Substitutions in a nanobody designed against a DUF4314 protein

The target is a DUF4314 domain-containing protein from Planctomycetaceae.

Target sequence: MAGKTLTKLTAGTKVRVKDGTPLPEFPDTDCGGWTGEIMEHIGKKSSPRYVLQWDDNTVAQFDEEYIAQCEEKKLFHLMACFEAEELEVAE

Starting nanobody, numbered sequentially along the chain: EVQLVESGGGLVQAGGSLGLSCSASGLTFSNYDMGWYRQAPGKQREFVARISPDGNTNYADTVKGRFTISRDNAKNTVYLQMNSLKPEDTAVYYCSSILGNYPMYWGQGTLVTVSS

Backbone model:
Amino acid sequence: MAGKTLTKLTAGTKVRVKDGTPLPEFPDTDCGGWTGEIMEHIGKKSSPRYVLQWDDNTVAQFDEEYIAQCEEKKLFHLMACFEAEELEVAE
Amino acid sequence: EVQLVESGGGLVQAGGSLGLSCSASGLTFSNYDMGWYRQAPGKQREFVARISPDGNTNYADTVKGRFTISRDNAKNTVYLQMNSLKPEDTAVYYCSSILGNYPMYWGQGTLVTVSS
């Protein structure tokens, strides 16, 4: 029953996506273990969502097909949005 | 098809002001969190401002007190009023939108150049 009173993640906090989390916009892609940095929080304090920028290690895994699919969908491949309960602090 | 189109960019002297706008289509605008990011040459895209459907705002510390985000849901438009501009505000400014976690849409950007 995690997440009833979630710790707010501040901008600049390094995070990792929890195992078994589908990548938003790409439901067949499990992005568990992907790492990045919090850019902003969105929504109410009781149900916060976070925009992340993926770090260089994560971006290095992206191939041309994934980047092209992001462009087709009007997405920026270096960022994604997650709920607080899908993330954990890294390091 | 979702489209976000930024306008209002240009060349302005330090200390000046500039207003940006972003017109949205292909989405139910009143449901989306709308925002602005910017990217200077050779730097990562950084958060500037965001406004919720209910009008609640959030700003990056570097722009607080100088920039104001607002929205007009009847016109499907979000605005960024930039005052007291500095050379370090020079960047391409991107409009963004989010509903839930999916999807986070982006515009093509509008260039703002602040000369000293």
């Amino acid at each position: 029953m995690a997440g009833k009173t979630l710790t707010k993640l501040t901008a600049g906090t390094k995070v990792r996506v929890k195992d078994g989390t589908p990548l938003p916009e790409f439901p067949d892609t499990d992005c568990g273990g992907w790492t990045g940095e919090i850019m902003e929080h969105i929504g109410k304090k009781s149900s916060p969502r976070y925009v992340l920028q993926w770090d260089d290690n994560t971006v290095a895994q992206f191939d041309e097909e994934y980047i092209a699919q992001c462009e087709e969908k009007k997405l920026f491949h270096l960022m994604a949005c997650f709920e607080a309960e899908e993330l954990e602090v890294a390091e | 098809e979702v489209q976000l189109v930024e306008s209002g960019g240009g060349l302005v002297q330090a200390g000046g002001s500039l207003g940006l706008s972003c017109s949205a289509s292909g989405l139910t605008f009143s449901n989306y969190d709308m925002g602005w990011y910017r990217q200077a040459p050779g730097k990562q895209r950084e958060f500037v401002a965001r406004i919720s459907p209910d009008g609640n705002t959030n700003y990056a510390d570097t722009v607080k007190g100088r920039f104001t985000i607002s929205r007009d849901n009847a016109k499907n438009t979000v605005y960024l009023q930039m005052n007291s501009l500095k050379p370090e505000d020079t960047a391409v400014y991107y409009c963004s939108s989010i509903l839930g976690n999916y999807p986070m849409y982006w515009g093509q950007g509008t260039l703002v150049t602040v000369s000293s």

All structures and effects described here come from computing and comparing predicted complexes, and none has been measured.

The first round changes binder tyrosine 105, in CDR3, to tryptophan, and the modelled interface deteriorates sharply. Tyr105 only grazes target Lys73 and Lys74, yet with Trp105 the nanobody cannot be placed reliably on the target. The larger ring may fit poorly here. The starting nanobody remains the parent sequence, the design on which each new substitution is made.

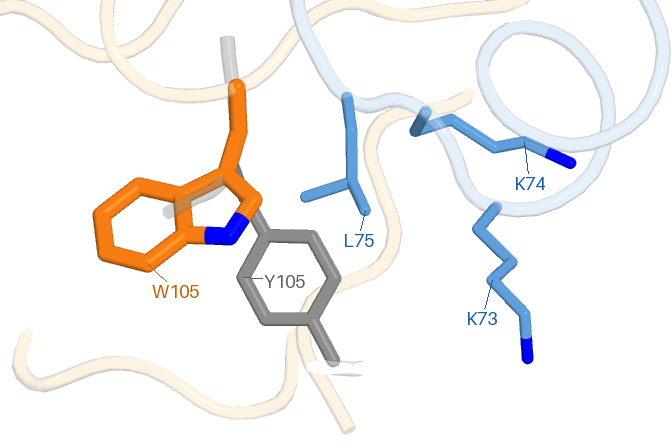
Tyrosine 105 (gray) to tryptophan (orange), with target Lys73, Lys74 and Leu75 in blue. Dashes in these pictures mark polar contacts in a single prediction; some don't hold up in repeat predictions, and the text doesn't count them.

In round two, methionine 104 to leucine in CDR3 makes predicted binding much weaker. Binder Met104 rests against target Val51, whereas the variant has no dependable binding mode. Both side chains are hydrophobic, so the difference may lie in the flexible, unbranched shape of methionine.

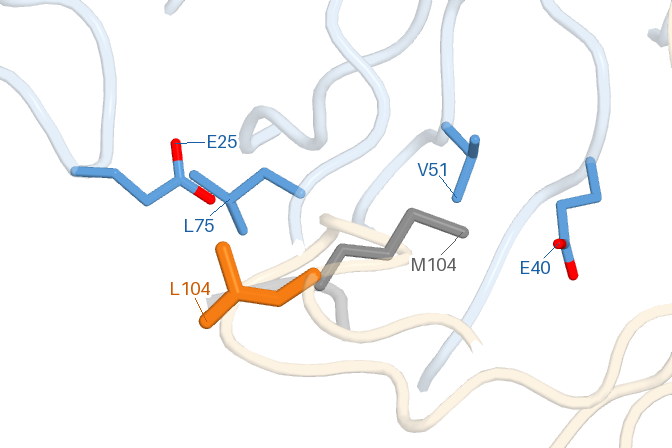
Methionine 104 to leucine, overlaid on the parent pose, with target Glu25, Glu40, Val51 and Leu75.

Round three changes binder tyrosine 105 to aspartate, with a strongly negative predicted effect. A carboxylate could in principle pair with target Lys73 or Lys74, but the arrangement of the complex becomes uncertain. Complementary charge apparently cannot replace the tyrosine ring.

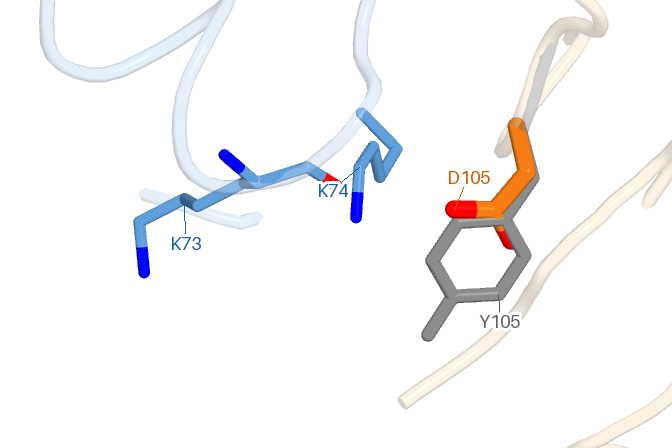
Tyrosine 105 to aspartate, beside target Lys73 and Lys74.

With arginine 50 to leucine in CDR2, round four gives weaker predicted binding. Binder Arg50 lies against target Glu40 and Ile42 and forms a salt bridge with the glutamate, while Leu50 keeps only the Ile42 contact. Binder Tyr37 also loses its hydrogen bond and packing with Glu40. A new contact between binder Met104 and target Cys81 does not compensate, which suggests that the polar network around Glu40 matters more.

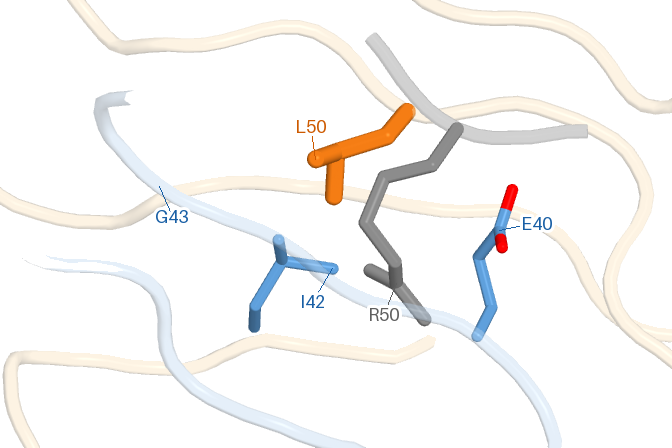
Arginine 50 to leucine, with target Glu40, Ile42 and Gly43.

Round five takes CDR3 tyrosine 102 to lysine, and the modelled interface deteriorates severely. The binder's ring sits against target Pro24, and the lysine variant finds no well-defined placement. A charged, flexible chain is plausibly a poor partner for the nonpolar surface of proline.

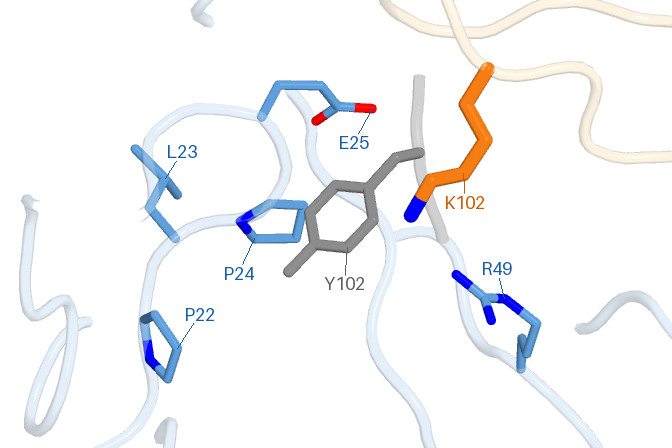
Tyrosine 102 to lysine, with target Pro24, Glu25 and Arg49 among the residues shown.

Predicted binding is also far weaker in round six, after isoleucine 98 to leucine in CDR3. Binder Ile98 contacts target Ile42 and Cys81, but its isomer yields no trustworthy complex. Since only the branching differs, this hydrophobic patch appears sensitive to shape.

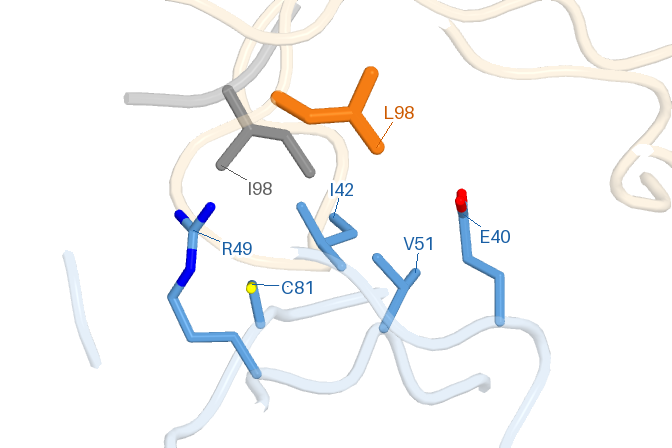
Isoleucine 98 to leucine, overlaid on the parent pose, near target Ile42, Val51 and Cys81.

Round seven changes the neighboring leucine 99 to isoleucine, and the predicted effect is strongly negative. Binder Leu99 merely brushes target Arg49, so its contacts do not explain why the variant fails to dock convincingly. Branching close to the backbone may constrain CDR3.

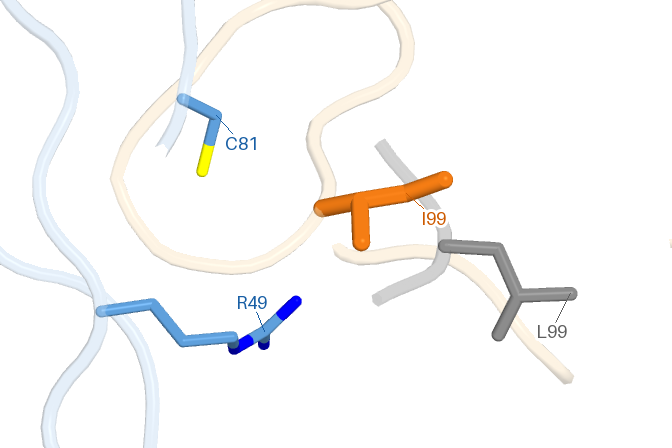
Leucine 99 to isoleucine, overlaid on the parent pose, with target Arg49 and Cys81.

In round eight, binder leucine 99 to tyrosine greatly weakens predicted binding. A marginal contact with target Arg49 again gives way to an uncertain complex. The cause is unclear, although the loop may have little room for a bulky ring.

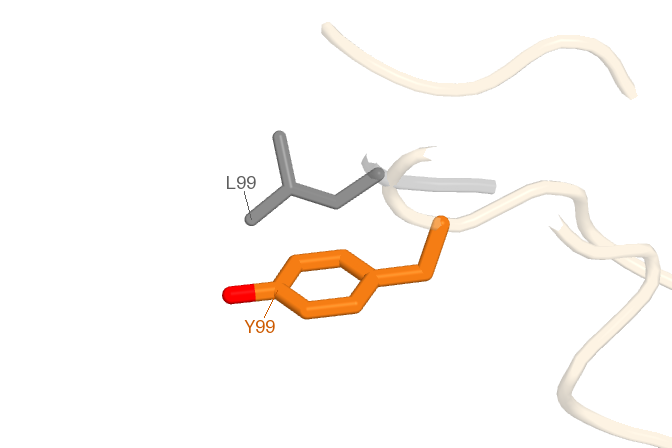
Leucine 99 to tyrosine, with no target residue near enough to show.

The substitution in round nine is binder tyrosine 102 to phenylalanine, and the modelled interface deteriorates markedly. Phenylalanine retains the ring that meets target Pro24, yet no reliable orientation emerges. The missing hydroxyl has no steady hydrogen bond to the target in this parent sequence, so the contacts leave the result unexplained.

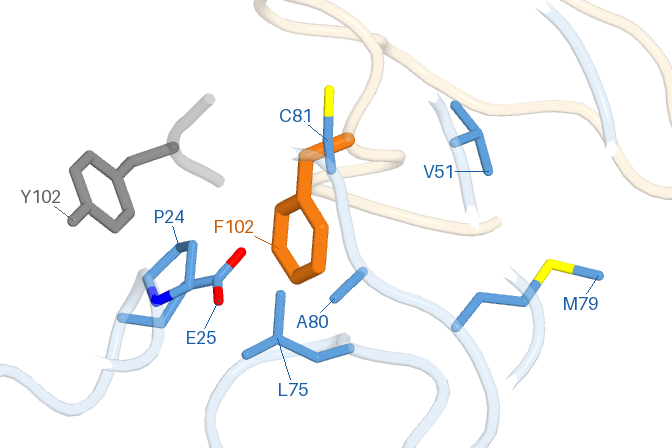
Tyrosine 102 to phenylalanine, overlaid on the parent pose, with target residues including Pro24, Glu25 and Cys81.

Round ten changes binder tyrosine 105 to glutamate, and predicted binding is much weaker. Glutamate could reach farther than aspartate toward target Lys73 and Lys74, but the complex is again poorly defined. Taken with the aspartate and tryptophan results, this suggests that the position suits the particular size and character of tyrosine.

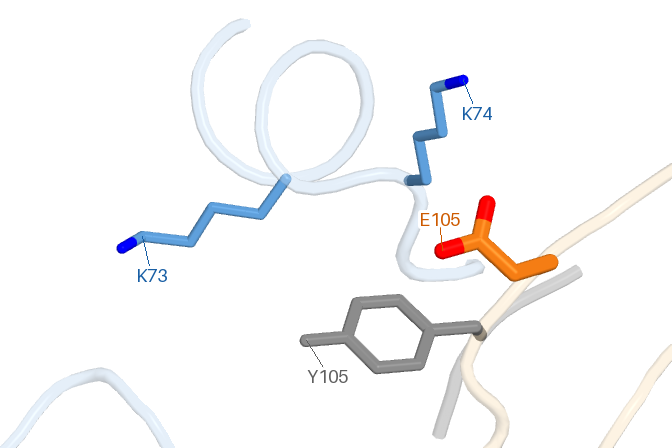
Tyrosine 105 to glutamate, beside target Lys73 and Lys74.

Asparagine 31 to leucine in CDR1 has a large negative predicted effect in round eleven. Binder Asn31 makes no persistent contact with the target, so no lost interaction accounts for the variant's uncertain placement. The effect may be indirect.

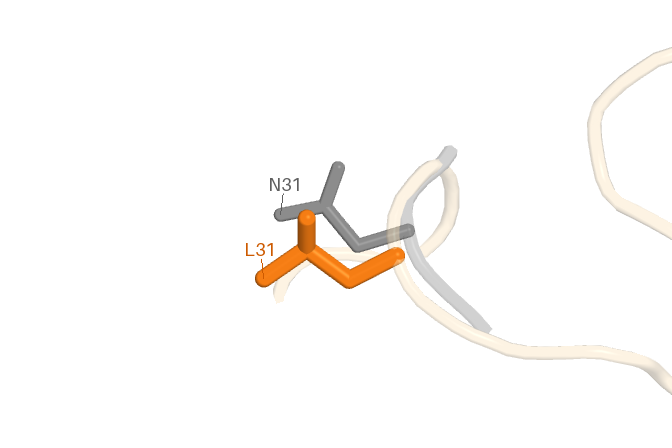
Asparagine 31 to leucine, overlaid on the parent pose, with no target residue close enough to show.

In round twelve, binder isoleucine 98 to phenylalanine causes the modelled interface to deteriorate greatly. The fit against target Ile42 and Cys81 is replaced by no credible arrangement. As with leucine, hydrophobicity seems insufficient without the shape of isoleucine. The parent sequence is still the starting nanobody.

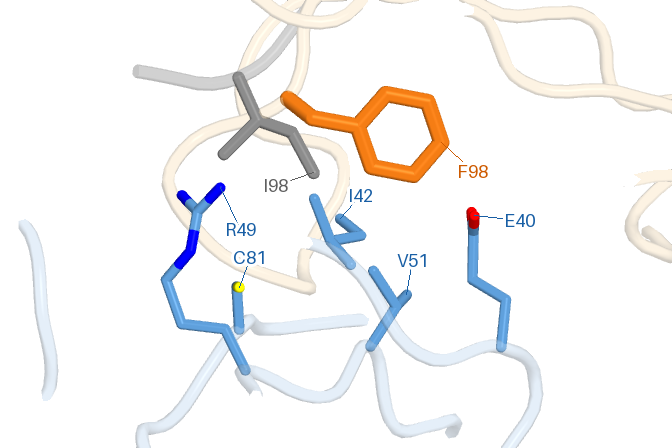
Isoleucine 98 to phenylalanine, overlaid on the parent pose, near target Ile42, Val51 and Cys81.

Round thirteen changes CDR3 proline 103 to isoleucine, and predicted binding is stronger. Binder Pro103 contacts target Glu25, while Ile103 covers both Glu25 and Pro24. Binder Met104 gains contacts with target Ala80 and Cys81, although binder Arg50 loses its packing against target Ile42. The larger aliphatic side chain and the release of proline's backbone constraint may together let the loop settle more closely. This variant becomes the parent sequence.

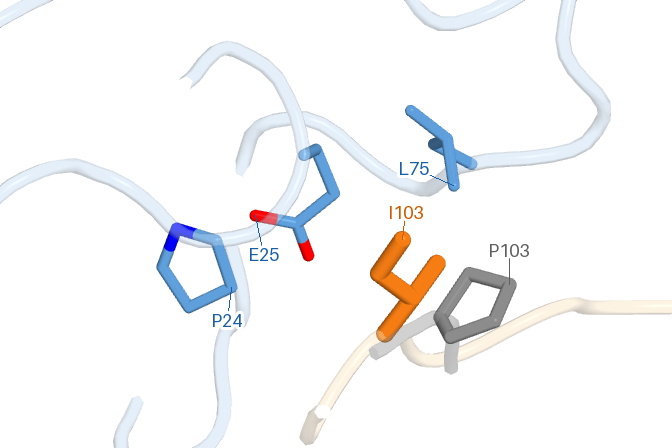
Proline 103 to isoleucine, with target Pro24, Glu25 and Leu75.

With binder tyrosine 102 to leucine in round fourteen, the modelled interface improves. In the new parent sequence, Tyr102 contacts target Pro24, Arg49, Cys81 and Glu83, and hydrogen bonds to Glu83. Leu102 gives up that bond but keeps the packing and extends it to target Phe82, while binder Met104 gains a backbone hydrogen bond with target Glu25. A compact aliphatic group appears to fit this pocket better than a flat ring, though leucine is tested only alongside Ile103. The substitution is carried forward.

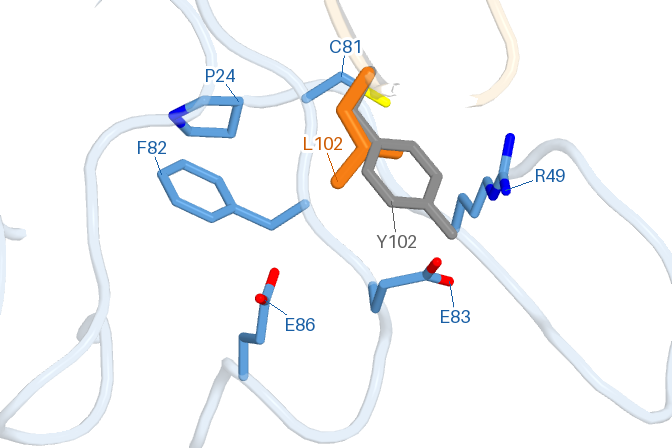
Tyrosine 102 to leucine, with target Pro24, Arg49, Cys81, Phe82, Glu83 and Glu86.

Round fifteen repeats methionine 104 to leucine on the updated parent sequence, and the predicted effect is negative. Binder Met104 now nestles against target Val51, Ala80 and Cys81, in addition to its backbone hydrogen bond with target Glu25. Leu104 loses that bond and only skims the site. Its poorer result in both backgrounds supports a need for methionine's reach and flexibility, and Met104 stays.

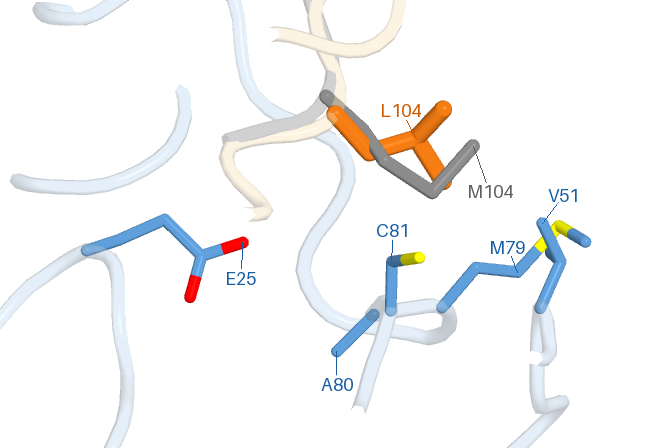
Methionine 104 to leucine, with target Glu25, Val51, Met79, Ala80 and Cys81.

In round sixteen, binder isoleucine 98 to aspartate leaves predicted binding far weaker. Ile98 leans on target Ile42 in this parent sequence, and the variant cannot be positioned with any certainty. Burying a carboxylate against a hydrophobic side chain is probably costly, even with target Arg49 nearby. Isoleucine is retained.

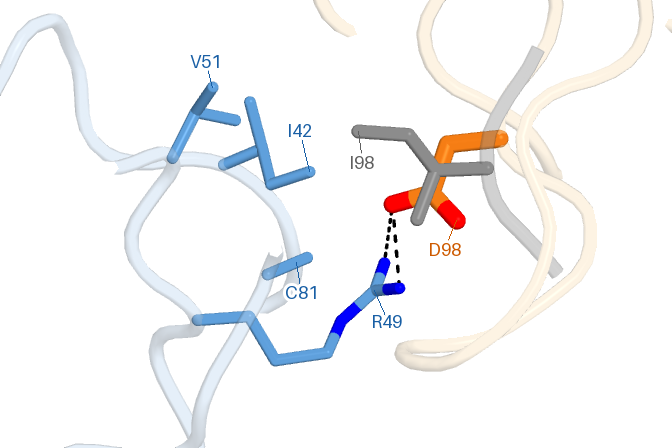
Isoleucine 98 to aspartate, with target Ile42, Arg49, Val51 and Cys81.

Round seventeen changes binder leucine 99 to glycine, with a positive predicted effect. Both residues make only glancing contact with target Arg49, and the differences appear elsewhere. Binder Asp33 gains packing against target Ile42, as does binder Ile103 against target Pro24, while the backbone hydrogen bond between binder Met104 and target Glu25 disappears. Given the results with isoleucine and tyrosine, position 99 probably acts through loop conformation, where less bulk and more backbone freedom help. Gly99 is kept.

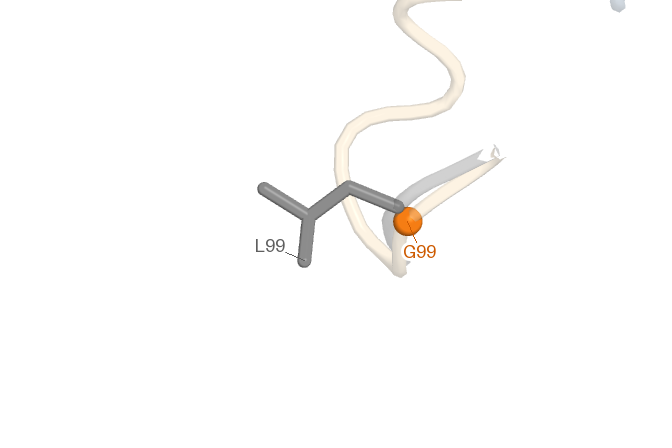
Leucine 99 to glycine, with no target residue near enough to show.

The best design overall combines leucine 99 to glycine, tyrosine 102 to leucine and proline 103 to isoleucine, all in CDR3. Its interface is modelled with confidence, and its predicted binding is much stronger than that of the starting nanobody.

Final sequence: EVQLVESGGGLVQAGGSLGLSCSASGLTFSNYDMGWYRQAPGKQREFVARISPDGNTNYADTVKGRFTISRDNAKNTVYLQMNSLKPEDTAVYYCSSIGGNLIMYWGQGTLVTVSS

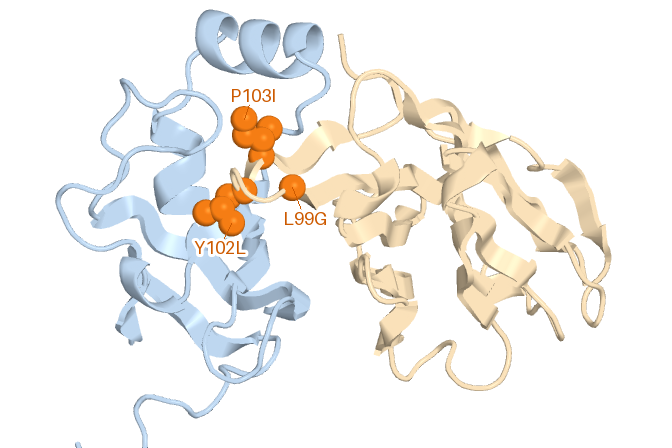
The final complex, with the target in pale blue, the binder in pale orange and the substituted positions as orange spheres.

Against this target, the predictions favor a CDR3 with precisely shaped hydrophobic side chains. On the binder, that means isoleucine at 98 for target Ile42 and Cys81, leucine at 102 for the pocket between target Pro24 and Phe82, isoleucine at 103 for target Pro24 and Glu25, and methionine at 104 for target Val51, Ala80 and Cys81. They also favor glycine at 99 and tyrosine at 105, which in the final design rests on target Lys74 and Leu75.

Outside CDR3, the preferred models surround target Glu40 with a salt bridge from binder Arg50 and a hydrogen bond from binder Tyr37. Other framework contacts persist but are untested: binder Glu1 pairs with target Lys74, binder Gln44 hydrogen bonds to target Gln53, and binder Arg45 and Trp106 cover target Phe76 and Met79. The predictions disfavor charge at binder positions 98, 102 and 105 in the forms tried, added aromatic bulk at 98, 99 and 105, and leucine at 31 or 50. They also caution against seemingly conservative exchanges, such as leucine at 98 or 104, isoleucine at 99 and phenylalanine at 102.